# Designing a minibinder against a dinitrogenase cofactor biosynthesis domain protein

The target, from Alicyclobacillus sp. SO9, is the dinitrogenase iron-molybdenum cofactor biosynthesis domain-containing protein: MQHMKIAAVIGTDNTTIRPLVEGPVIRIRDTETGEQTELENPGVKAVRGRRIAVVQEMLKHNVDVVIAPPTTFCSHSYQVARQKGIRFWNLESGTKWDDAWKADIPDASAFDTEIAPERLASHHHHH

The starting binder, a 64-residue minibinder: QQQPLSEDDEEFLFYYLFVLLEKSNLSEQEKQERFDEMMKEISEMIDNGMSKEEIMAELRRRLQ

The site combines target helix residues Ile52, Ala53, Gln56, Leu59, Lys60, His76, Gln79, Val80, Gln83 and Lys84 with loop residues Val47, Arg48, Gly49 and His124. It is a mostly greasy and polar surface ringed by positive charge. The binder covers it with helices 1 and 2. Its Phe14, Tyr15, Phe18 and Phe35 pack against the target, while Glu10 and Asp47 form salt bridges with the target's Arg48, Asp36 with Lys60, and Glu22 and Glu28 with Lys84.

Every structure and every outcome here is computed; nothing has been measured. Each trial changes the best design so far.

## Trial 1: S43N and K52V

With S43N in helix 2 and K52V in helix 3, predicted affinity is higher, so both mutations are kept. Ser43 only grazes the target's Arg48, whereas Asn43 packs against it and hydrogen-bonds to it. Residue 52 has no steady target contact before or after. A larger polar side chain probably suits charged Arg48 better, though the trial cannot separate the two mutations.

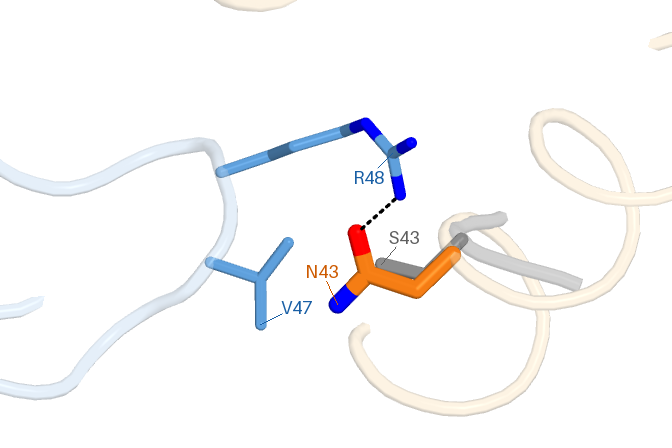
S43N beside the target's Val47 and Arg48, with the old side chain in gray, the new one in orange and the target's residues in blue. Throughout, dashed lines are the polar contacts of just the one model drawn; the discussion ignores those that don't recur across predictions.

## Trial 2: F12L and I46F

Combining F12L in helix 1 with I46F in helix 2 gives an expected weaker binder, and neither mutation is kept. Leu12 still packs on the target's His76, as Phe12 does, and Phe46 still packs on Arg48, as Ile46 does. The contacts don't explain the drop.

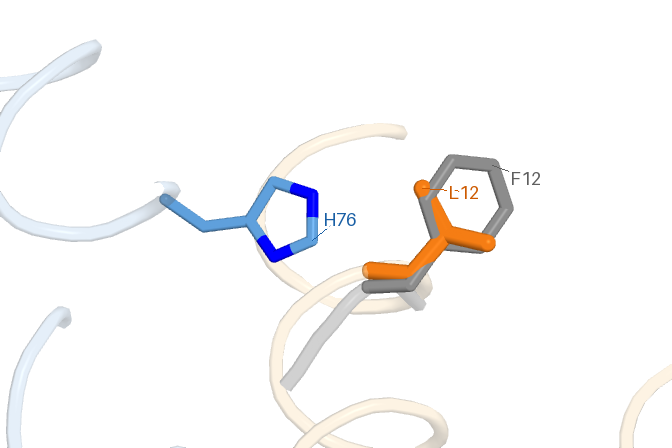
F12L next to the target's His76.

## Trial 3: E11T and D36Q

E11T in helix 1 and D36Q in helix 2 leave predicted affinity about where it was, and the best design so far stands. Glu11 merely brushes the target around His76; Thr11 packs on that histidine. Asp36 has a salt bridge with the target's Lys60, which uncharged Gln36 cannot form. Asn43 also loses its packing on Arg48. A gain at 11 may offset the loss at 36, but the pair doesn't show this.

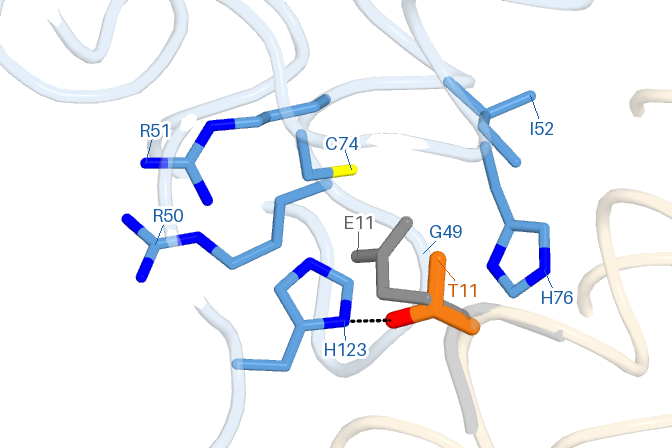
E11T among the target's Gly49, Arg50, Arg51, Ile52, Cys74, His76 and His123.

## Trial 4: E11D and F18M

Predicted affinity is much lower with E11D and F18M, both in helix 1, and both are dropped. Asp11 packs on the target's His76, which Glu11 only brushes. Met18 keeps Phe18's packing on Val80 and Gln83 but loses Lys84. Nearby, Asp8 exchanges a hydrogen bond to His123 for one to His76, and Phe14 gains packing on Ile52. Losing an aromatic ring beside Lys84 may contribute, but so large a drop isn't accounted for by these contacts.

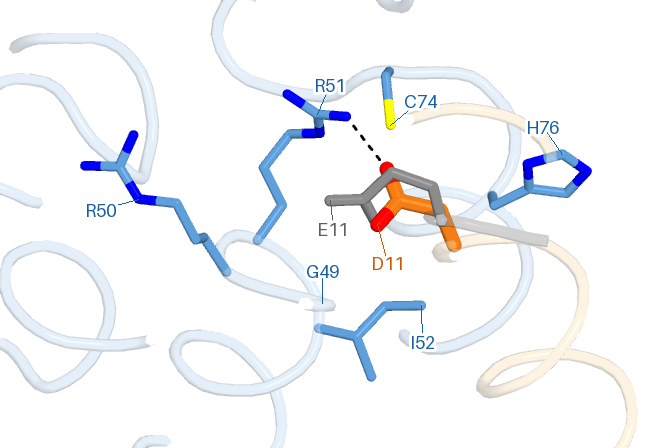
E11D near the target's Gly49, Arg50, Arg51, Ile52, Cys74 and His76.

## Trial 5: E10P and F14Y

Carrying E10P and F14Y in helix 1, the design is expected to be a weaker binder, so the previous best remains. Glu10 packs on the target's Arg48 and forms a salt bridge with it; Pro10 has no steady contact. Tyr14 still packs on Arg48 and Gly49, like Phe14. The whole pose shifts: Asn43 loses its contacts with Arg48, while Leu5 and Asp9 gain contacts with His76. Removing a negative charge that faces Arg48 is a plausible cause, though F14Y is not ruled out.

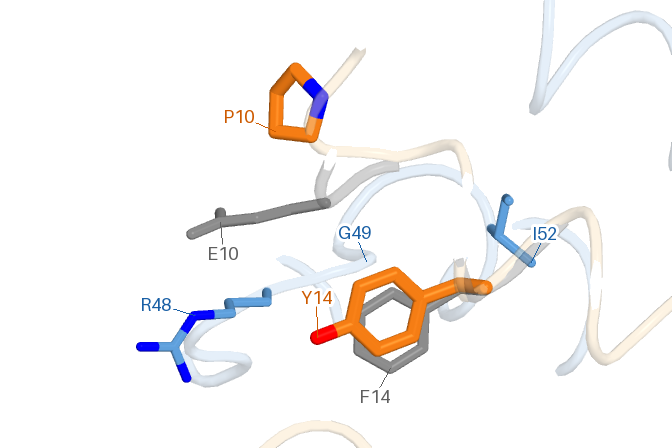
F14Y and E10P near the target's Arg48, Gly49 and Ile52.

## Trial 6: E11N and Q32F

E11N in helix 1 and Q32F in helix 2 together raise predicted affinity, and both are carried forward. Asn11 packs on the target's His76, where Glu11 has only passing contacts. Gln32 packs on Lys60 alone; Phe32 covers Gln56, Leu59 and Lys60. Asp8 loses its hydrogen bond to His123 and Asn43 its packing on Arg48, while Lys31 no longer sits close to like-charged Lys84. The broad aromatic side chain at 32 probably helps by covering more surface, but the two mutations aren't tested apart.

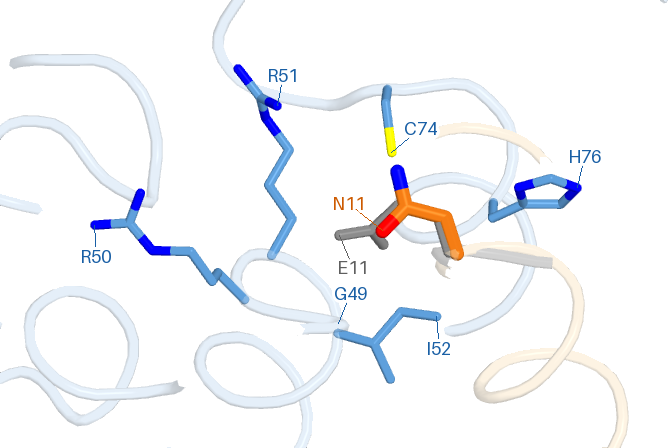
E11N near the target's Gly49, Arg50, Arg51, Ile52, Cys74 and His76.

## Trial 7: F32R and F35E

F32R and F35E, both in helix 2, make for a much weaker binder by prediction, and neither is kept. Phe32's packing on the target's Gln56, Leu59 and Lys60 disappears, as Arg32 finds no steady contact. Glu35 packs on Gln56 and hydrogen-bonds to it, but loses Phe35's packing on Ile52. Asn11 also stops packing on His76, and Glu22 on Lys84. Charged side chains are likely poor substitutes for two greasy rings here.

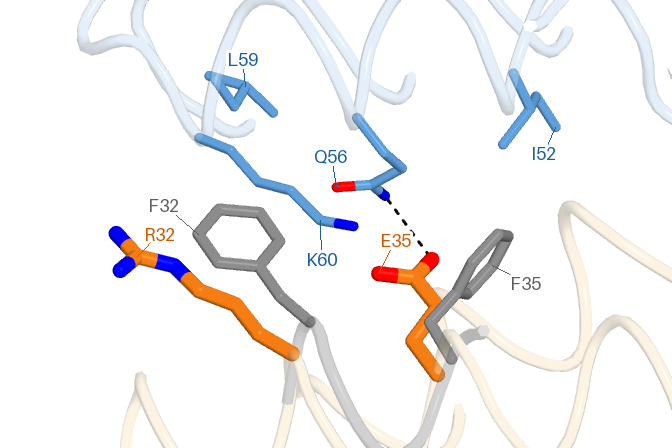
F32R and F35E near the target's Ile52, Gln56, Leu59 and Lys60.

## Trial 8: F35N and I46E

For F35N and I46E in helix 2, predicted affinity falls a long way, and the best design so far is unchanged. Phe35 packs on the target's Ile52 and Gln56, while Asn35 just touches Gln56. Glu46 keeps Ile46's packing on Arg48 and adds a salt bridge. Elsewhere, Met39 loses its packing on Ala53, and Lys31 comes close to like-charged Lys84. The added salt bridge evidently doesn't rescue the pair, perhaps because small, polar Asn35 leaves greasy Ile52 uncovered.

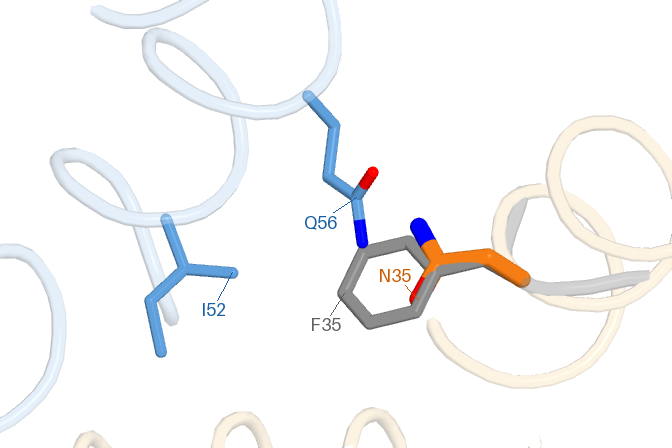
F35N beside the target's Ile52 and Gln56.

## Trial 9: F12G and E30R

Putting F12G in helix 1 and E30R in helix 2 makes essentially no difference to predicted affinity, and neither is adopted. In the current best design, Phe12 only skims the target's His76, and Gly12 does the same. Residue 30 has no steady target contact with either side chain, so there is little binding surface to lose.

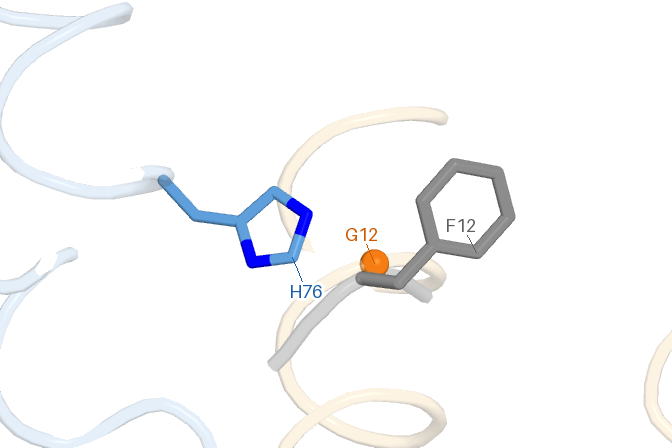
F12G near the target's His76.

## Trial 10: D9Q and F12G

D9Q and F12G, both in helix 1, yield an expected binder of much the same strength, and the best design so far stays. Neither Asp9 nor Gln9 makes steady contact with the target. Residue 12 again grazes His76 whether it is phenylalanine or glycine. The flat result fits two positions that contribute little.

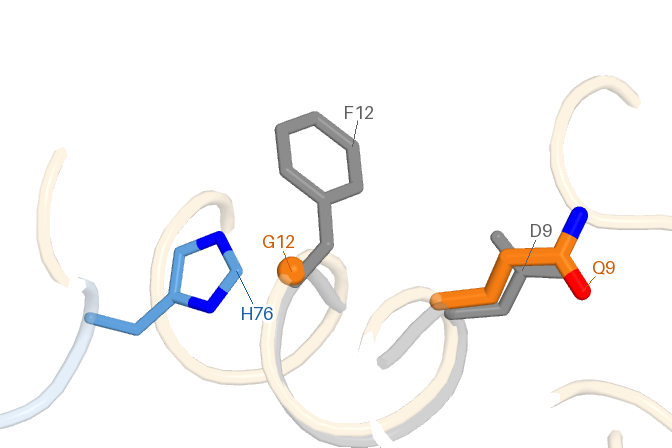
F12G and D9Q near the target's His76.

## Trial 11: F32I and I46V

Changing helix 2 by F32I and I46V leaves a binder predicted to be far weaker, and both mutations are discarded. Ile32 still packs on the target's Lys60 but loses Phe32's packing on Gln56 and Leu59. Val46 packs on Arg48, just as Ile46 does. Asn11 also loses its packing on His76. Isoleucine is greasy but smaller than phenylalanine and has no ring, which may be why it covers less here.

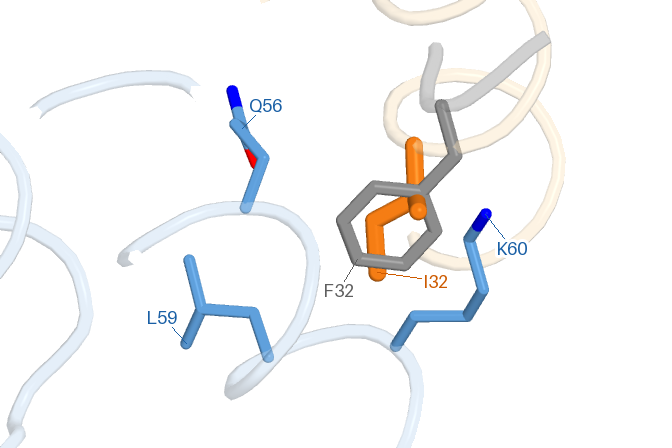
F32I near the target's Gln56, Leu59 and Lys60.

## Trial 12: Y15A and M39F

Y15A in helix 1 with M39F in helix 2 is expected to bind more weakly, so neither goes forward. Tyr15 packs on the target's His76, Gln79 and Val80 and hydrogen-bonds to Gln83; Ala15 only brushes Ile52, His76 and Val80. Phe39 keeps Met39's packing on Ala53 and adds Gly49. Asp8, Phe12 and Phe14 also pick up contacts, with His76, His76 and Ile52 respectively. These gains don't make up the difference, probably because alanine is too small to replace tyrosine.

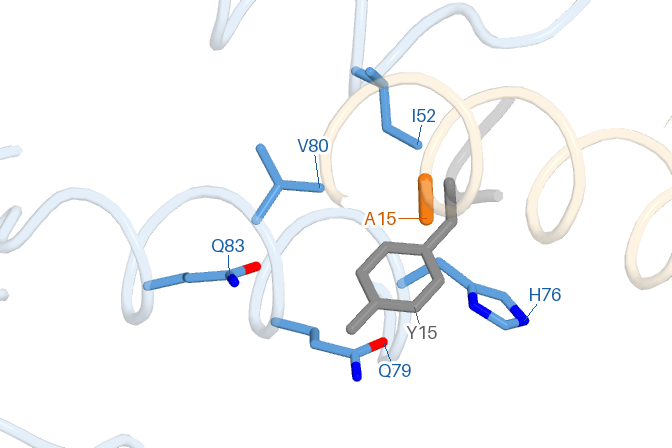
Y15A near the target's Ile52, His76, Gln79, Val80 and Gln83.

## Trial 13: E41D and R61K

Predicted affinity barely moves with E41D in helix 2 and R61K in helix 3, and the best design so far is retained. Neither position has a steady target contact before or after, and both mutations preserve charge. Asn11 gains a hydrogen bond to the target's His123, with no visible benefit to the prediction.

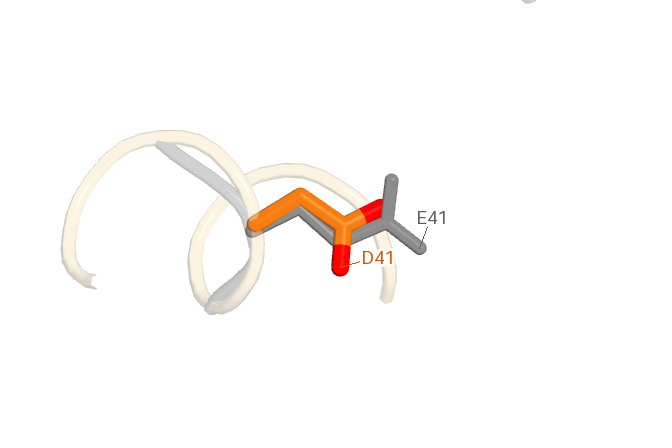
E41D, with no target residue close enough to be drawn.

## Trial 14: F12G and V19L

F12G and V19L in helix 1 give a design predicted to bind about as well as before, and neither is taken up. Residue 12 still only skims the target's His76. Val19 has no steady contact, and the larger Leu19 just touches Gln83. Asp8 gains a hydrogen bond to His123, again without a clear effect.

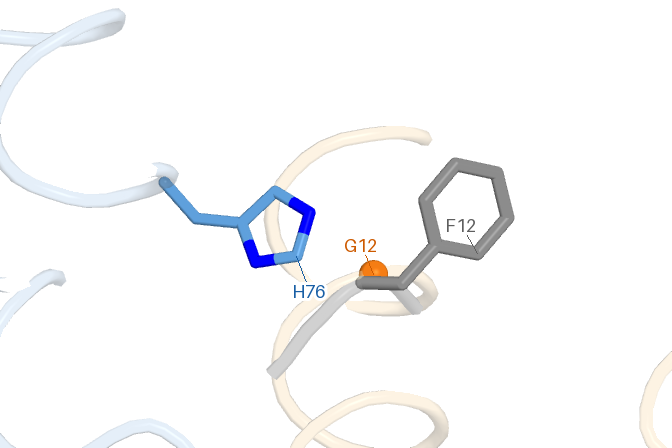
F12G, from the trial with V19L, near the target's His76.

## Trial 15: Q2N and F12G

Q2N, in the loop before helix 1, and F12G leave the expected binding strength level, so the design isn't updated. Residue 2 lacks a steady target contact as either glutamine or asparagine, and Gly12 brushes His76 as lightly as Phe12 does. Neither swap removes much from the interface.

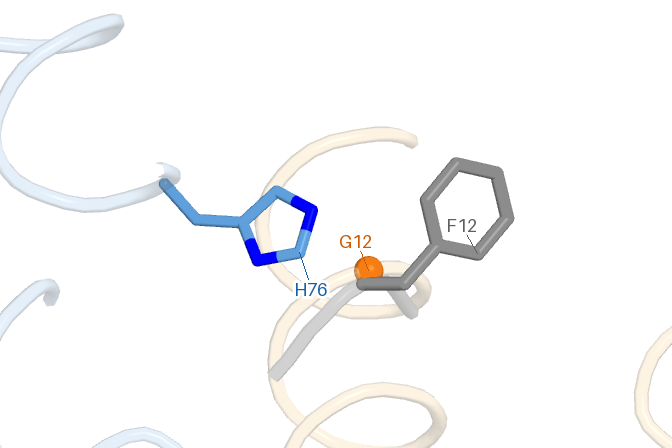
F12G, from the trial with Q2N, near the target's His76.

## Trial 16: F14Y and F32S

With F14Y in helix 1 and F32S in helix 2, predicted affinity is far lower, and both are rejected. Tyr14 keeps Phe14's packing on the target's Arg48 and Gly49. Ser32, however, only grazes Lys60, losing Phe32's hold on Gln56 and Leu59. Asn43 loses its hydrogen bond to Arg48, Lys31 nears like-charged Lys84, and Met39 gains packing on Gly49. Serine is probably too small and polar for this patch.

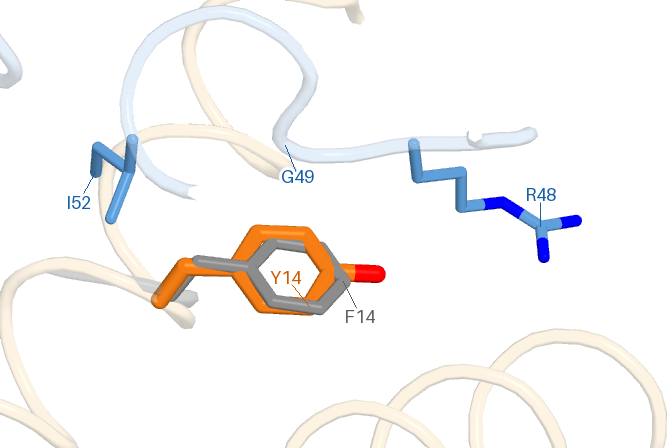
F14Y near the target's Arg48, Gly49 and Ile52.

## Trial 17: E10D and F35L

E10D in helix 1 and F35L in helix 2 produce a much weaker expected binder, and neither is kept. Asp10 still packs on the target's Arg48 and hydrogen-bonds to the backbone of Gly49, but the salt bridge with Arg48 is gone. Leu35 packs on Gln56 but no longer on Ile52. Phe32's backbone gains a hydrogen bond to Gln56, while Tyr15 loses its hydrogen bond to Gln83 and Glu22 its packing on Lys84. The shorter acid and the smaller, non-aromatic side chain may both cost something; the pair cannot say how much.

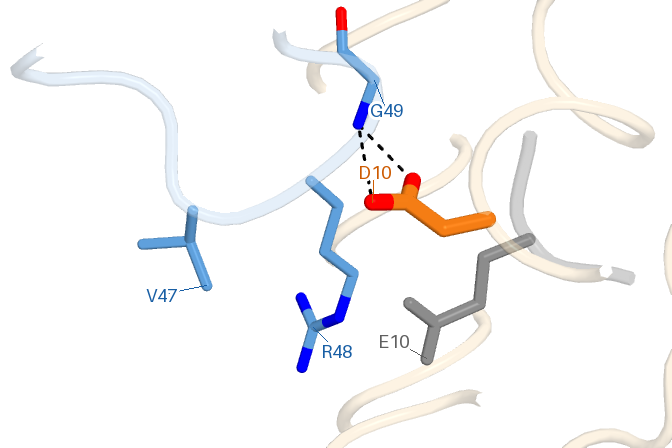
E10D near the target's Val47, Arg48 and Gly49.

## The overall best design

The best design is the one from trial 6, carrying S43N, K52V, E11N and Q32F. It is predicted to bind far more strongly than the starting design: QQQPLSEDDENFLFYYLFVLLEKSNLSEQEKFERFDEMMKEINEMIDNGMSVEEIMAELRRRLQ

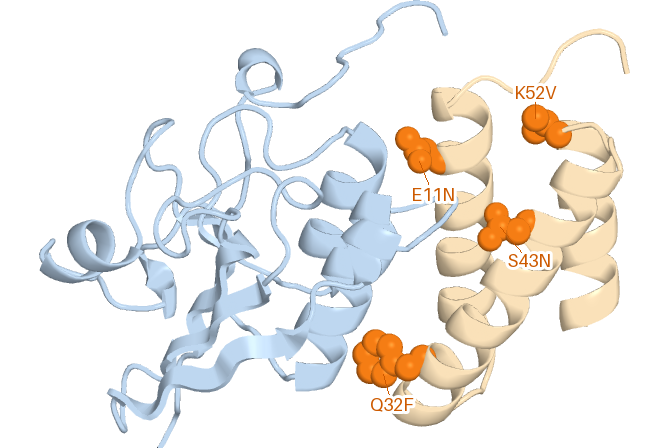
The whole final complex, with the target in pale blue, the binder in pale orange and the side chains that differ from the start as orange spheres.

## What this target wants from a binder

The predictions favor broad aromatic side chains at binder positions 32 and 35, over the target's Ile52, Gln56, Leu59 and Lys60. Arginine, isoleucine and serine at 32, and glutamate, asparagine and leucine at 35, all appear in much weaker predicted designs, though always alongside another mutation. Tyr15 and Phe18 look worth keeping over His76, Val80 and Gln83, with the same caution.

Around the rim, acids suit the target's Arg48, Lys60 and Lys84. Glu10 seems the best choice at its position, since both proline and aspartate lose the salt bridge to Arg48. Asp36 is less clear-cut: losing its salt bridge to Lys60 alongside E11T costs nothing overall. Asn43 is a sensible polar partner for Arg48.

Position 11 touches His76, but contact there doesn't settle the outcome: asparagine appears in a better predicted design, threonine in a neutral one and aspartate in a much worse one. Ile46 is best left alone for now, since phenylalanine, glutamate and valine all come with weaker predictions, even though each still packs on Arg48. Position 12 tolerates glycine in the current best design, making it a reasonable place to change for other reasons.

Above all, avoid trading the central rings for small, polar or charged side chains. In these predictions, a new hydrogen bond or salt bridge nearby never makes up for that loss.